# Designing a minibinder for RNA polymerase subunit omega

The target is DNA-directed RNA polymerase subunit omega from the PVC group.

Target sequence: MIEALKSDEIVQKVGGRFRLTALIQKRLGEIIDGARPLVERNGMSDLEIVIEEIMQDKITINDGTGGDA

Starting binder sequence: SRAERRVLRAVEGVGEPEIAEIVRAFMENLPEGLELLAEFQRNVASKLSKKTVRKLRKALRDIERMAREEEDEDERDKLALGRTAVRLIIQAAQ

The two are predicted to dock like this:
């Protein structure tokens, strides 16, 4: 299994459950649509790739905070 | 919670117990849910029938309706997690 998922580390890294699921949903869709993985495939599924991209800080949620004022 | 029971009832109709477990985990322990989904995608998701996917899309519509109708913010958050779980399962099955 995926070491990063044995704790809340990935949730804390992204800043919350909703931020994490939003990032995964967006990036998984991009990978399925043909986007190039930012990490080595190494036999990983598309979902595992997205998780690894998050853990290696290759992708982030970056701008959903518009309207903070 | 109410939301969790409603979501699980909606997904039980799909007839895949593993799917219900993934959805439950998303709502209760997201890292566990993601691990279960990753295992599911490696082993089973690519083999889901079109009938199963249609049932998943129906469950998704039902959950989306529940979320629009729910007035309690905490319950809406749980519905949102369940909604996302089903969406990701459908995506993973492609």
């Amino acid at each position: 299994m995926i070491e990063a998922l044995k704790s809340d580390e990935i949730v804390q890294k992204v800043g919350g459950r909703f931020r994490l699921t939003a990032l995964i949903q967006k990036r998984l869709g991009e990978i399925i649509d043909g986007a190039r993985p930012l990490v080595e495939r190494n036999g990983m599924s598309d979902l595992e790739i997205v998780i690894e991209e998050i853990m290696q800080d290759k992708i982030t949620i970056n701008d959903g905070t518009g309207g903070d004022a | 919670s109410r939301a969790e029971r409603r979501v699980l009832r909606a997904v039980e109709g799909v007839g895949e117990p593993e799917i219900a477990e993934i959805v439950r985990a998303f709502m209760e322990n997201l890292p566990e849910g993601l691990e279960l989904l990753a295992e599911f995608q490696r082993n089973v998701a690519s083999k889901l029938s079109k009938k199963t996917v249609r049932k998943l899309r129906k469950a998704l519509r039902d959950i989306e309706r529940m979320a629009r109708e729910e007035e309690d913010e905490d319950e809406r958050d749980k519905l949102a997690l369940g909604r996302t779980a089903v969406r990701l399962i459908i995506q993973a099955a492609q």

Every structure and outcome here is computed, and none is measured.

## Candidate 1

Problem: How does the binder fare with isoleucine in place of Leu30, arginine in place of Gln41 and proline in place of Asp77?

Solution: Binding is predicted to diminish sharply, so the starting design remains the parent sequence, which only an improvement replaces. In the parent's helix 3, Leu30 rests against target Arg17, Leu20 and Thr21, while Gln41 hydrogen-bonds to target Ser45 and the Leu47 backbone. In helix 5, Asp77 meets target Phe18. Proline might disturb that helix, but the candidate cannot be placed reliably.

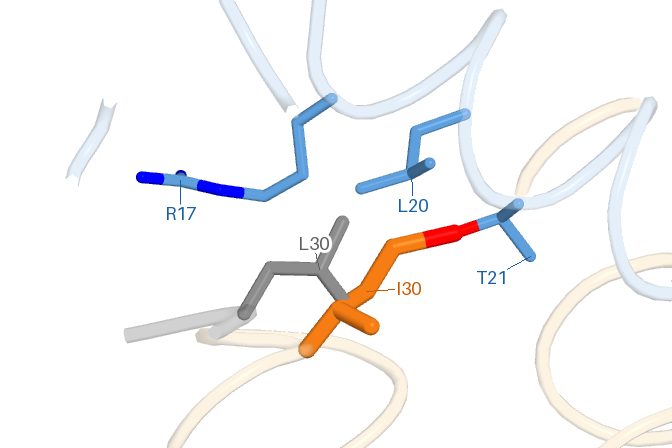
Isoleucine (new, orange) in place of Leu30 (old, gray), with target Arg17, Leu20 and Thr21 (blue). In every panel, a dashed line is a polar contact in that particular model; the text goes by what most predictions agree on, which may be fewer bonds.

## Candidate 2

Problem: What follows from alanine in place of Gly13 and leucine in place of Gln41?

Solution: The pair is predicted to diminish binding greatly. Leu41 exchanges glutamine's hydrogen bonds for nonpolar contact with target Leu47. Position 13, in helix 1, has no lasting target contact, though an added methyl could affect the fold. Either mutation could be responsible.

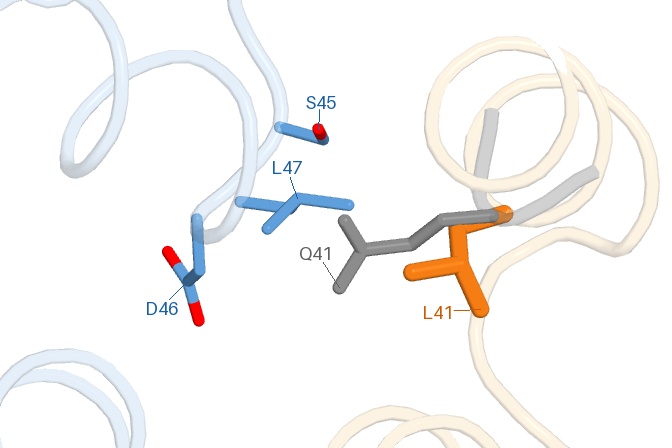
Leucine in place of Gln41, with target Ser45, Asp46 and Leu47.

## Candidate 3

Problem: What about valine in place of Arg42 and glycine in place of Ala80?

Solution: Predicted binding diminishes steeply, and no dependable complex emerges. Valine cannot keep the salt bridge from Arg42, in helix 3, to target Glu48. Glycine removes the helix 5 methyl that touches target Phe18.

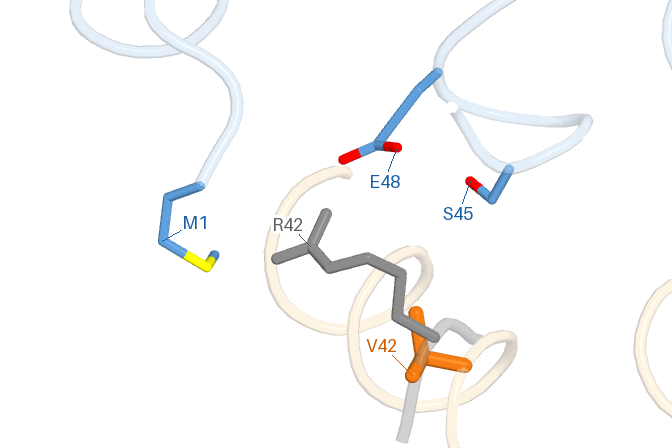
Valine in place of Arg42, with target Met1, Ser45 and Glu48.

## Candidate 4

Problem: What happens with leucine in place of Gln41, valine in place of Thr84 and glutamate in place of Gln91?

Solution: Together they are predicted to diminish binding severely. Along the parent's helix 5, Thr84 touches target Thr21, while Gln91 meets target Leu28 and hydrogen-bonds to the Gln25 backbone. Glutamate lacks glutamine's hydrogen-bond donor, which may matter, but the new arrangement is uncertain.

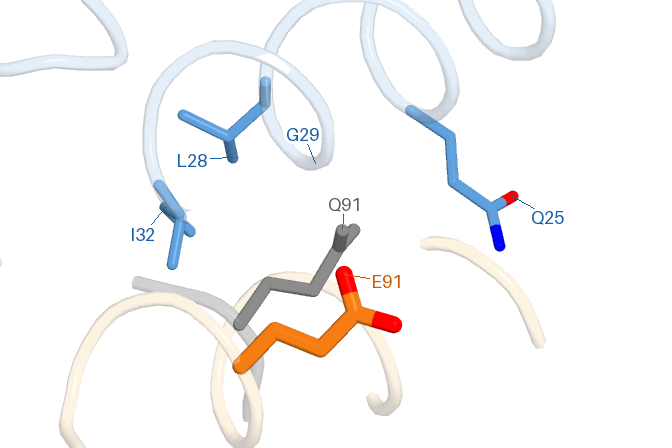
Glutamate in place of Gln91, with target Gln25, Leu28 and Ile32.

## Candidate 5

Problem: How do histidine in place of Asp77 and arginine in place of Leu81 perform?

Solution: They are predicted to diminish binding heavily, leaving the binder's position unresolved. Both original residues lie against target Phe18, whose ring may suit leucine better than a long, charged arginine.

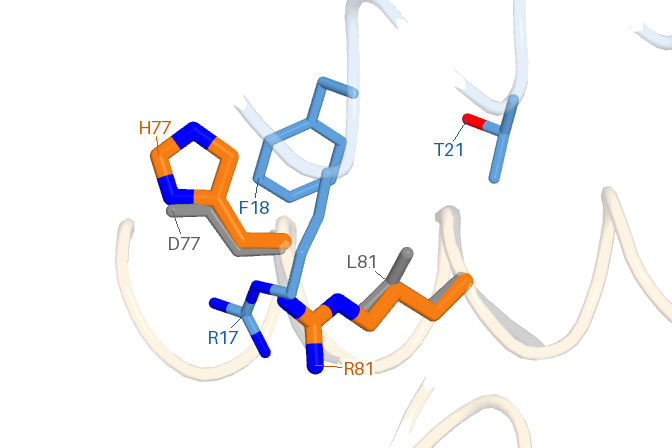
Arginine in place of Leu81 and histidine in place of Asp77, overlaid on the parent's pose, with target Arg17, Phe18 and Thr21.

## Candidate 6

Problem: What comes of methionine in place of Gln41, tryptophan in place of Lys78 and glutamine in place of Arg87?

Solution: Modelled binding diminishes greatly. In helix 5, Trp78 replaces a like-charge encounter with packing against target Arg17, and Gln87 still touches target Gln25. Binder Leu81 gains target Thr21, and binder Thr84 hydrogen-bonds to target Gln25. However, Met41 holds no steady contact and binder Leu30 leaves target Thr21, losses that may outweigh the gains.

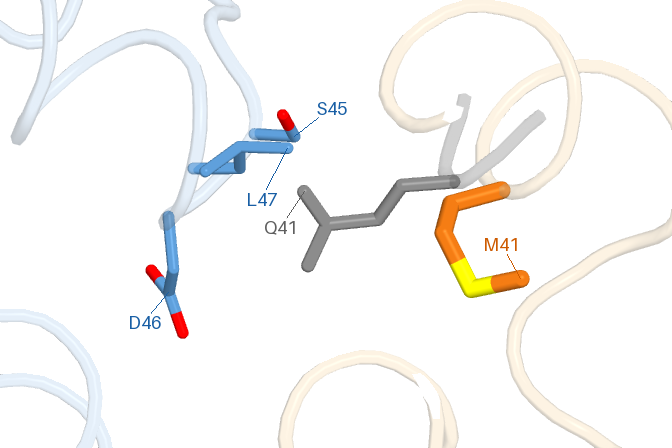
Methionine in place of Gln41, with target Ser45, Asp46 and Leu47.

## Candidate 7

Problem: What do methionine in place of Leu37 and alanine in place of Gln91 do?

Solution: They are predicted to diminish binding strongly, with no trustworthy placement. Methionine is more flexible than the helix 3 leucine resting on target Leu47, and alanine cannot reproduce glutamine's hydrogen bond to target Gln25.

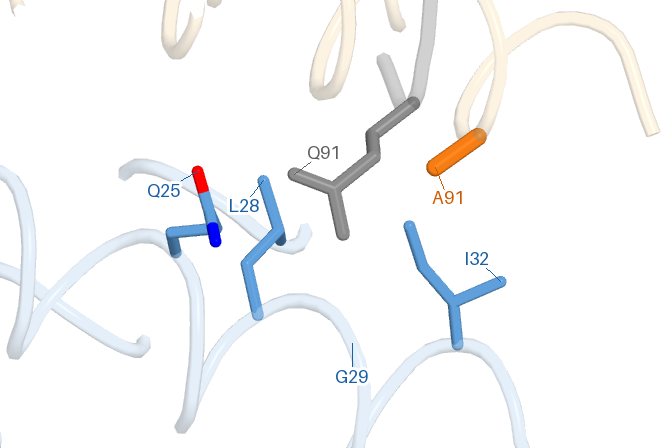
Alanine in place of Gln91, with target Gln25, Leu28 and Ile32.

## Candidate 8

Problem: What about alanine in place of Glu35, asparagine in place of Glu39 and valine in place of Thr84?

Solution: This set is predicted to boost binding and becomes the parent sequence. Val84, shaped like threonine but nonpolar, keeps target Thr21 and adds Gln25, suggesting a snugger fit. In helix 3, Ala35 retains target Leu5 but loses Met1, while position 39 stays off the interface. No mutation earns the credit alone.

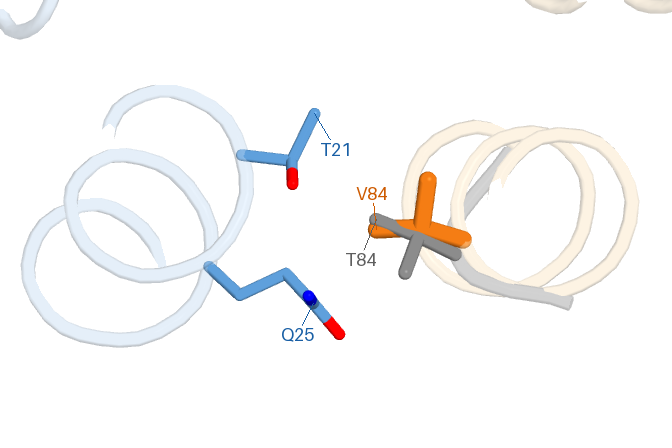
Valine in place of Thr84, with target Thr21 and Gln25.

## Candidate 9

Problem: What follows from glutamate in place of Pro31, leucine in place of Gln41 and glutamate in place of Asp74?

Solution: Binding is predicted to diminish drastically, and the complex is uncertain. Pro31, in helix 3, nestles against target Leu5, Ser7 and Val11, a largely nonpolar patch that probably disfavors charge. Leu41 cannot hydrogen-bond to target Ser45, and Asp74, in helix 5, has no steady contact to lose.

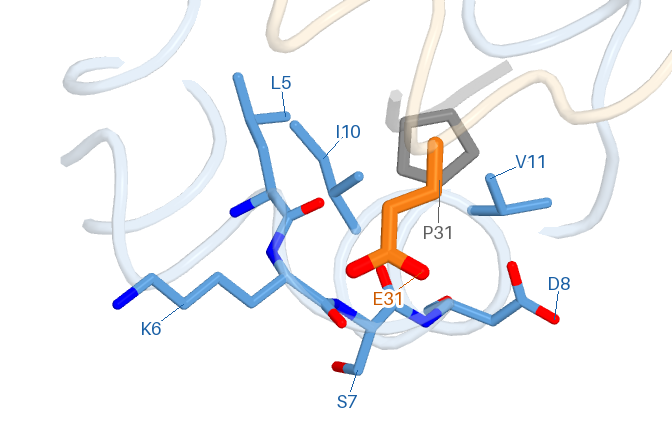
Glutamate in place of Pro31, overlaid on the parent's pose, with target Leu5, Ser7 and Val11.

## Candidate 10

Problem: What happens with leucine in place of Gln41 and arginine in place of Val44?

Solution: The pair is predicted to boost binding, and both mutations carry forward. Leu41 trades the hydrogen bond to target Ser45 for hydrophobic contact with Leu47. Loop position 44 has no persistent target contact before or after. Leu41 also appears in candidates 2, 4 and 9, so its value may depend on the surrounding sequence; contacts alone do not explain the gain.

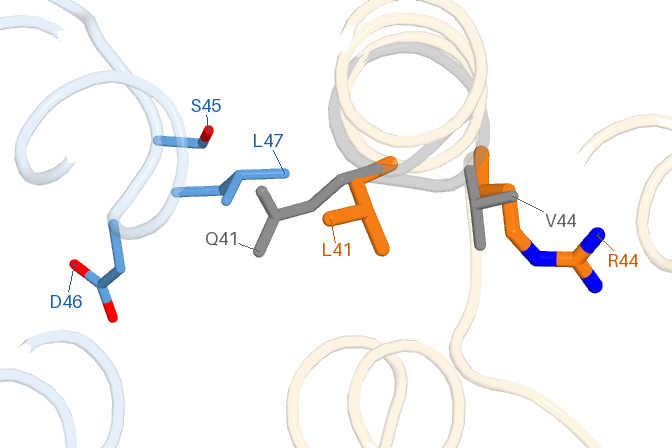
Leucine in place of Gln41 and arginine in place of Val44, with target Ser45, Asp46 and Leu47.

## Candidate 11

Problem: How do threonine in place of Asn29, phenylalanine in place of Leu37 and leucine in place of Asn39 perform?

Solution: Predicted binding diminishes sharply, and the binder shifts. Loop residue 29 goes from grazing target Asp8 to a backbone hydrogen bond with Thr21, Leu39 brushes target Met1, and polar links form to target Gln25, Ile32 and Asp33. These apparently cannot compensate for Phe37 losing target Leu47 and binder Leu30 leaving its whole patch.

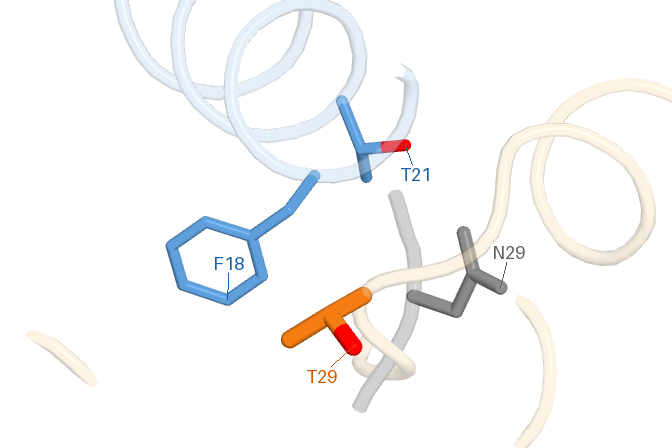
Threonine in place of Asn29, with the parent overlaid on the new pose beside target Phe18 and Thr21.

## Candidate 12

Problem: What do asparagine in place of Arg42 and serine in place of Arg87 do?

Solution: They are predicted to diminish binding severely, without a credible complex. Arg87 only grazes target Gln25, so losing Arg42's salt bridge to target Glu48 seems the likelier cause.

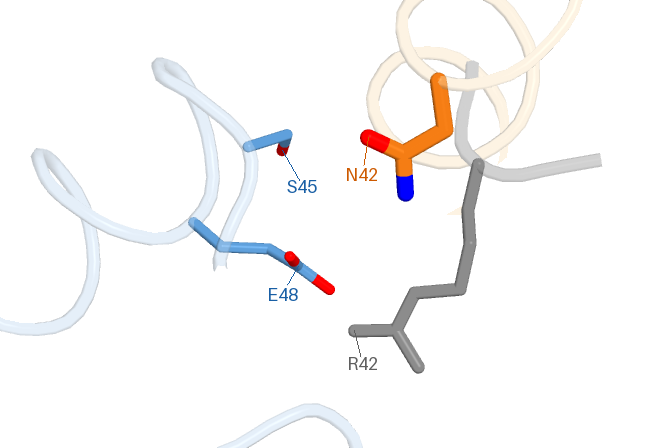
Asparagine in place of Arg42, with target Ser45 and Glu48.

## Candidate 13

Problem: What comes of proline in place of Leu30, tyrosine in place of Ala35 and arginine in place of Gln91?

Solution: Computed binding diminishes greatly, and placement is unreliable. Proline lacks leucine's reach, tyrosine may crowd target Leu5, and arginine brings charge where Gln91 meets the target's nonpolar Leu28 and Ile32.

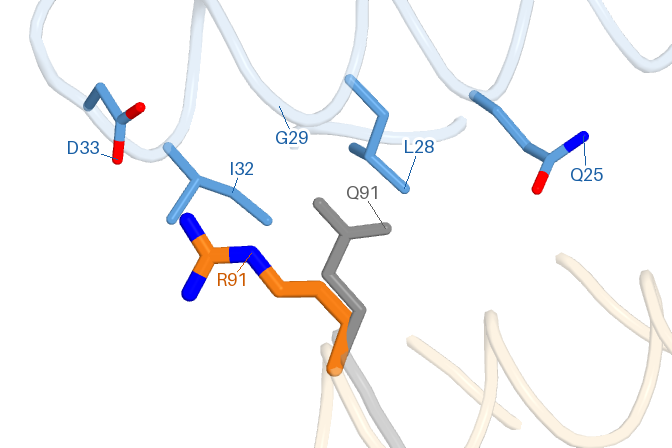
Arginine in place of Gln91, overlaid on the parent's pose, with target Gln25, Leu28 and Ile32.

## Candidate 14

Problem: What about tyrosine in place of Pro31 and phenylalanine in place of Leu81?

Solution: The pair is predicted to diminish binding steeply. Tyr31 keeps proline's partners and adds target Ile10 and Asp8, hydrogen-bonding to the latter. Phe81 extends beyond target Phe18 to Arg17 and Thr21. Yet binder Leu30 loses target Leu20 and binder Ala35 loses target Leu5, so the bulky rings may displace existing packing.

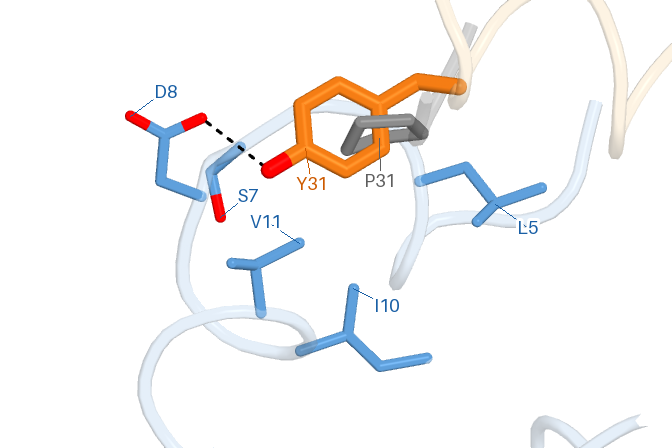
Tyrosine in place of Pro31, with target Leu5, Asp8, Ile10 and Val11.

## Candidate 15

Problem: What follows from glutamate in place of Pro31 and lysine in place of Ala35?

Solution: Binding is predicted to diminish heavily, with no clear bound arrangement. Both mutations put charge where compact, nonpolar residues cover target Leu5, a plausible mismatch.

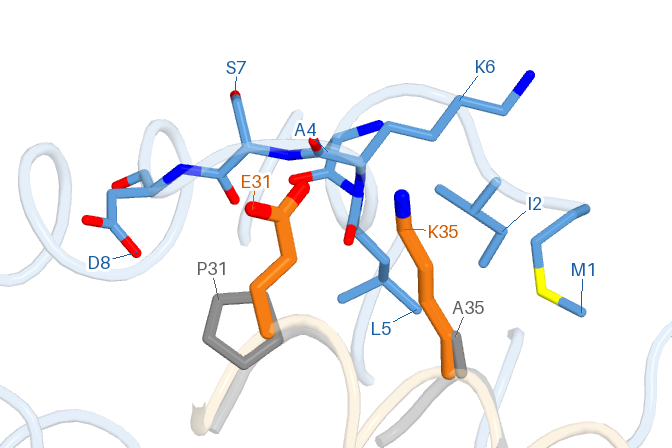
Glutamate in place of Pro31 and lysine in place of Ala35, overlaid on the parent's pose, with target Met1, Leu5 and Ser7.

## Candidate 16

Problem: How do isoleucine in place of Leu30 and glutamine in place of Ala35 perform?

Solution: Predicted binding is essentially unchanged, so the parent sequence stays. Ile30 keeps only target Arg17, and binder Pro31 loses target Ser7. Gln35 may compensate by touching target Met1, Ile2 and Leu5 and hydrogen-bonding to the Ile2 backbone.

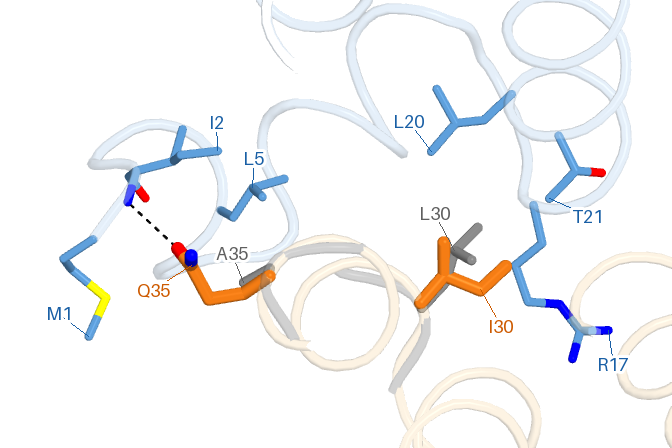
Isoleucine in place of Leu30 and glutamine in place of Ala35, with target Ile2, Leu5, Arg17 and Leu20.

## Candidate 17

Problem: What happens with methionine in place of Leu30 and lysine in place of Ala80?

Solution: They are predicted to diminish binding strongly. Met30 retains only target Thr21, position 80 loses target Phe18, and binder Val84 loses target Gln25. Both helices seem less well seated, and either mutation could be the cause.

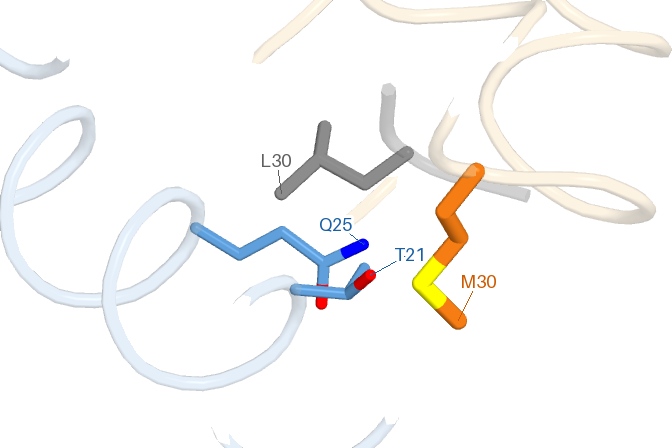
Methionine in place of Leu30, with the parent overlaid on the new pose beside target Thr21 and Gln25.

## Candidate 18

Problem: What do aspartate in place of Leu30, tyrosine in place of Pro31 and serine in place of Arg87 do?

Solution: Modelled binding diminishes drastically, and the new contacts cannot be determined. Aspartate's charge probably suits target Leu20 poorly, and tyrosine adds bulk near target Leu5. Arg87 has only a glancing contact to lose.

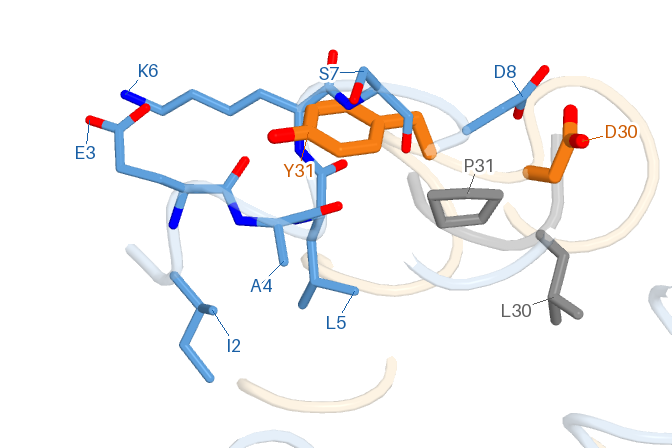
Tyrosine in place of Pro31 and aspartate in place of Leu30, overlaid on the parent's pose, with target Leu5, Ser7 and Asp8.

## Candidate 19

Problem: What comes of lysine in place of Ala80 and alanine in place of Gly82?

Solution: The pair is predicted to boost binding, and both mutations are kept. Unlike in candidate 17, Lys80 holds contact with target Phe18, perhaps through its hydrocarbon stem. Position 82 stays off the interface, but alanine may steady helix 5 better than glycine. Their contributions cannot be separated.

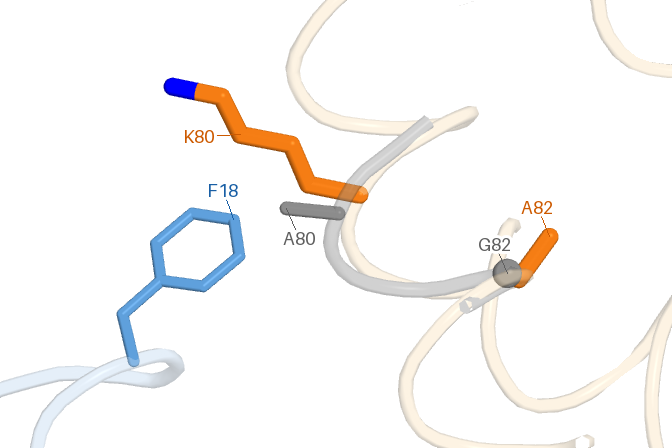
Lysine in place of Ala80 and alanine in place of Gly82, with target Phe18.

## What this target wants

Candidate 19, which inherits the mutations of candidates 8 and 10, is best overall and is predicted to bind far better than the start.

Final binder sequence: SRAERRVLRAVEGVGEPEIAEIVRAFMENLPEGLALLANFLRNRASKLSKKTVRKLRKALRDIERMAREEEDEDERDKLKLARVAVRLIIQAAQ

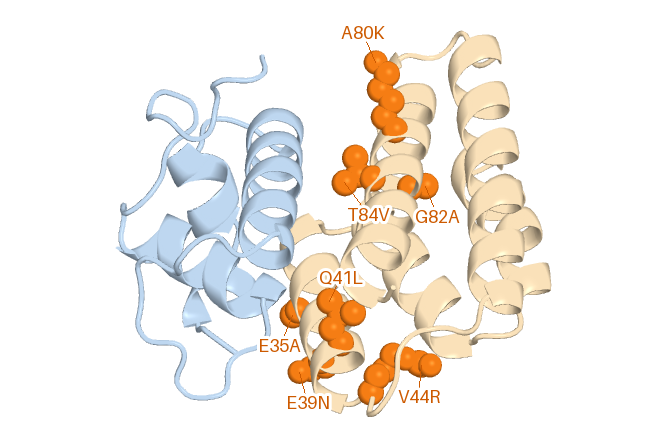
The final complex, with the target pale blue, the binder pale orange and side chains that differ from the start as orange spheres.

The predictions favor a mostly nonpolar face on binder helix 3: Leu30 against target Arg17, Leu20 and Thr21; Pro31, Leu34 and Ala35 around target Leu5; and Leu37 and Leu41 on target Leu47. Binder Arg42 supplies a positive charge for target Glu48.

On helix 5, they favor Asp77, Lys80 and Leu81 around target Phe18, with the aspartate also pairing with target Arg17. Nonpolar Val84 and Leu88 cover target Thr21, Ile24 and Gln25, while binder Gln91 offers a neutral amide to the target backbone.

Although the mutations always come in groups, the predictions argue against charge at binder positions 30 and 31, aromatic bulk at 31, 37 and 81, and replacing Arg42 or Gln91. They also disfavor designs that gain new contacts while giving up the packing around Leu30, a trade that at best breaks even.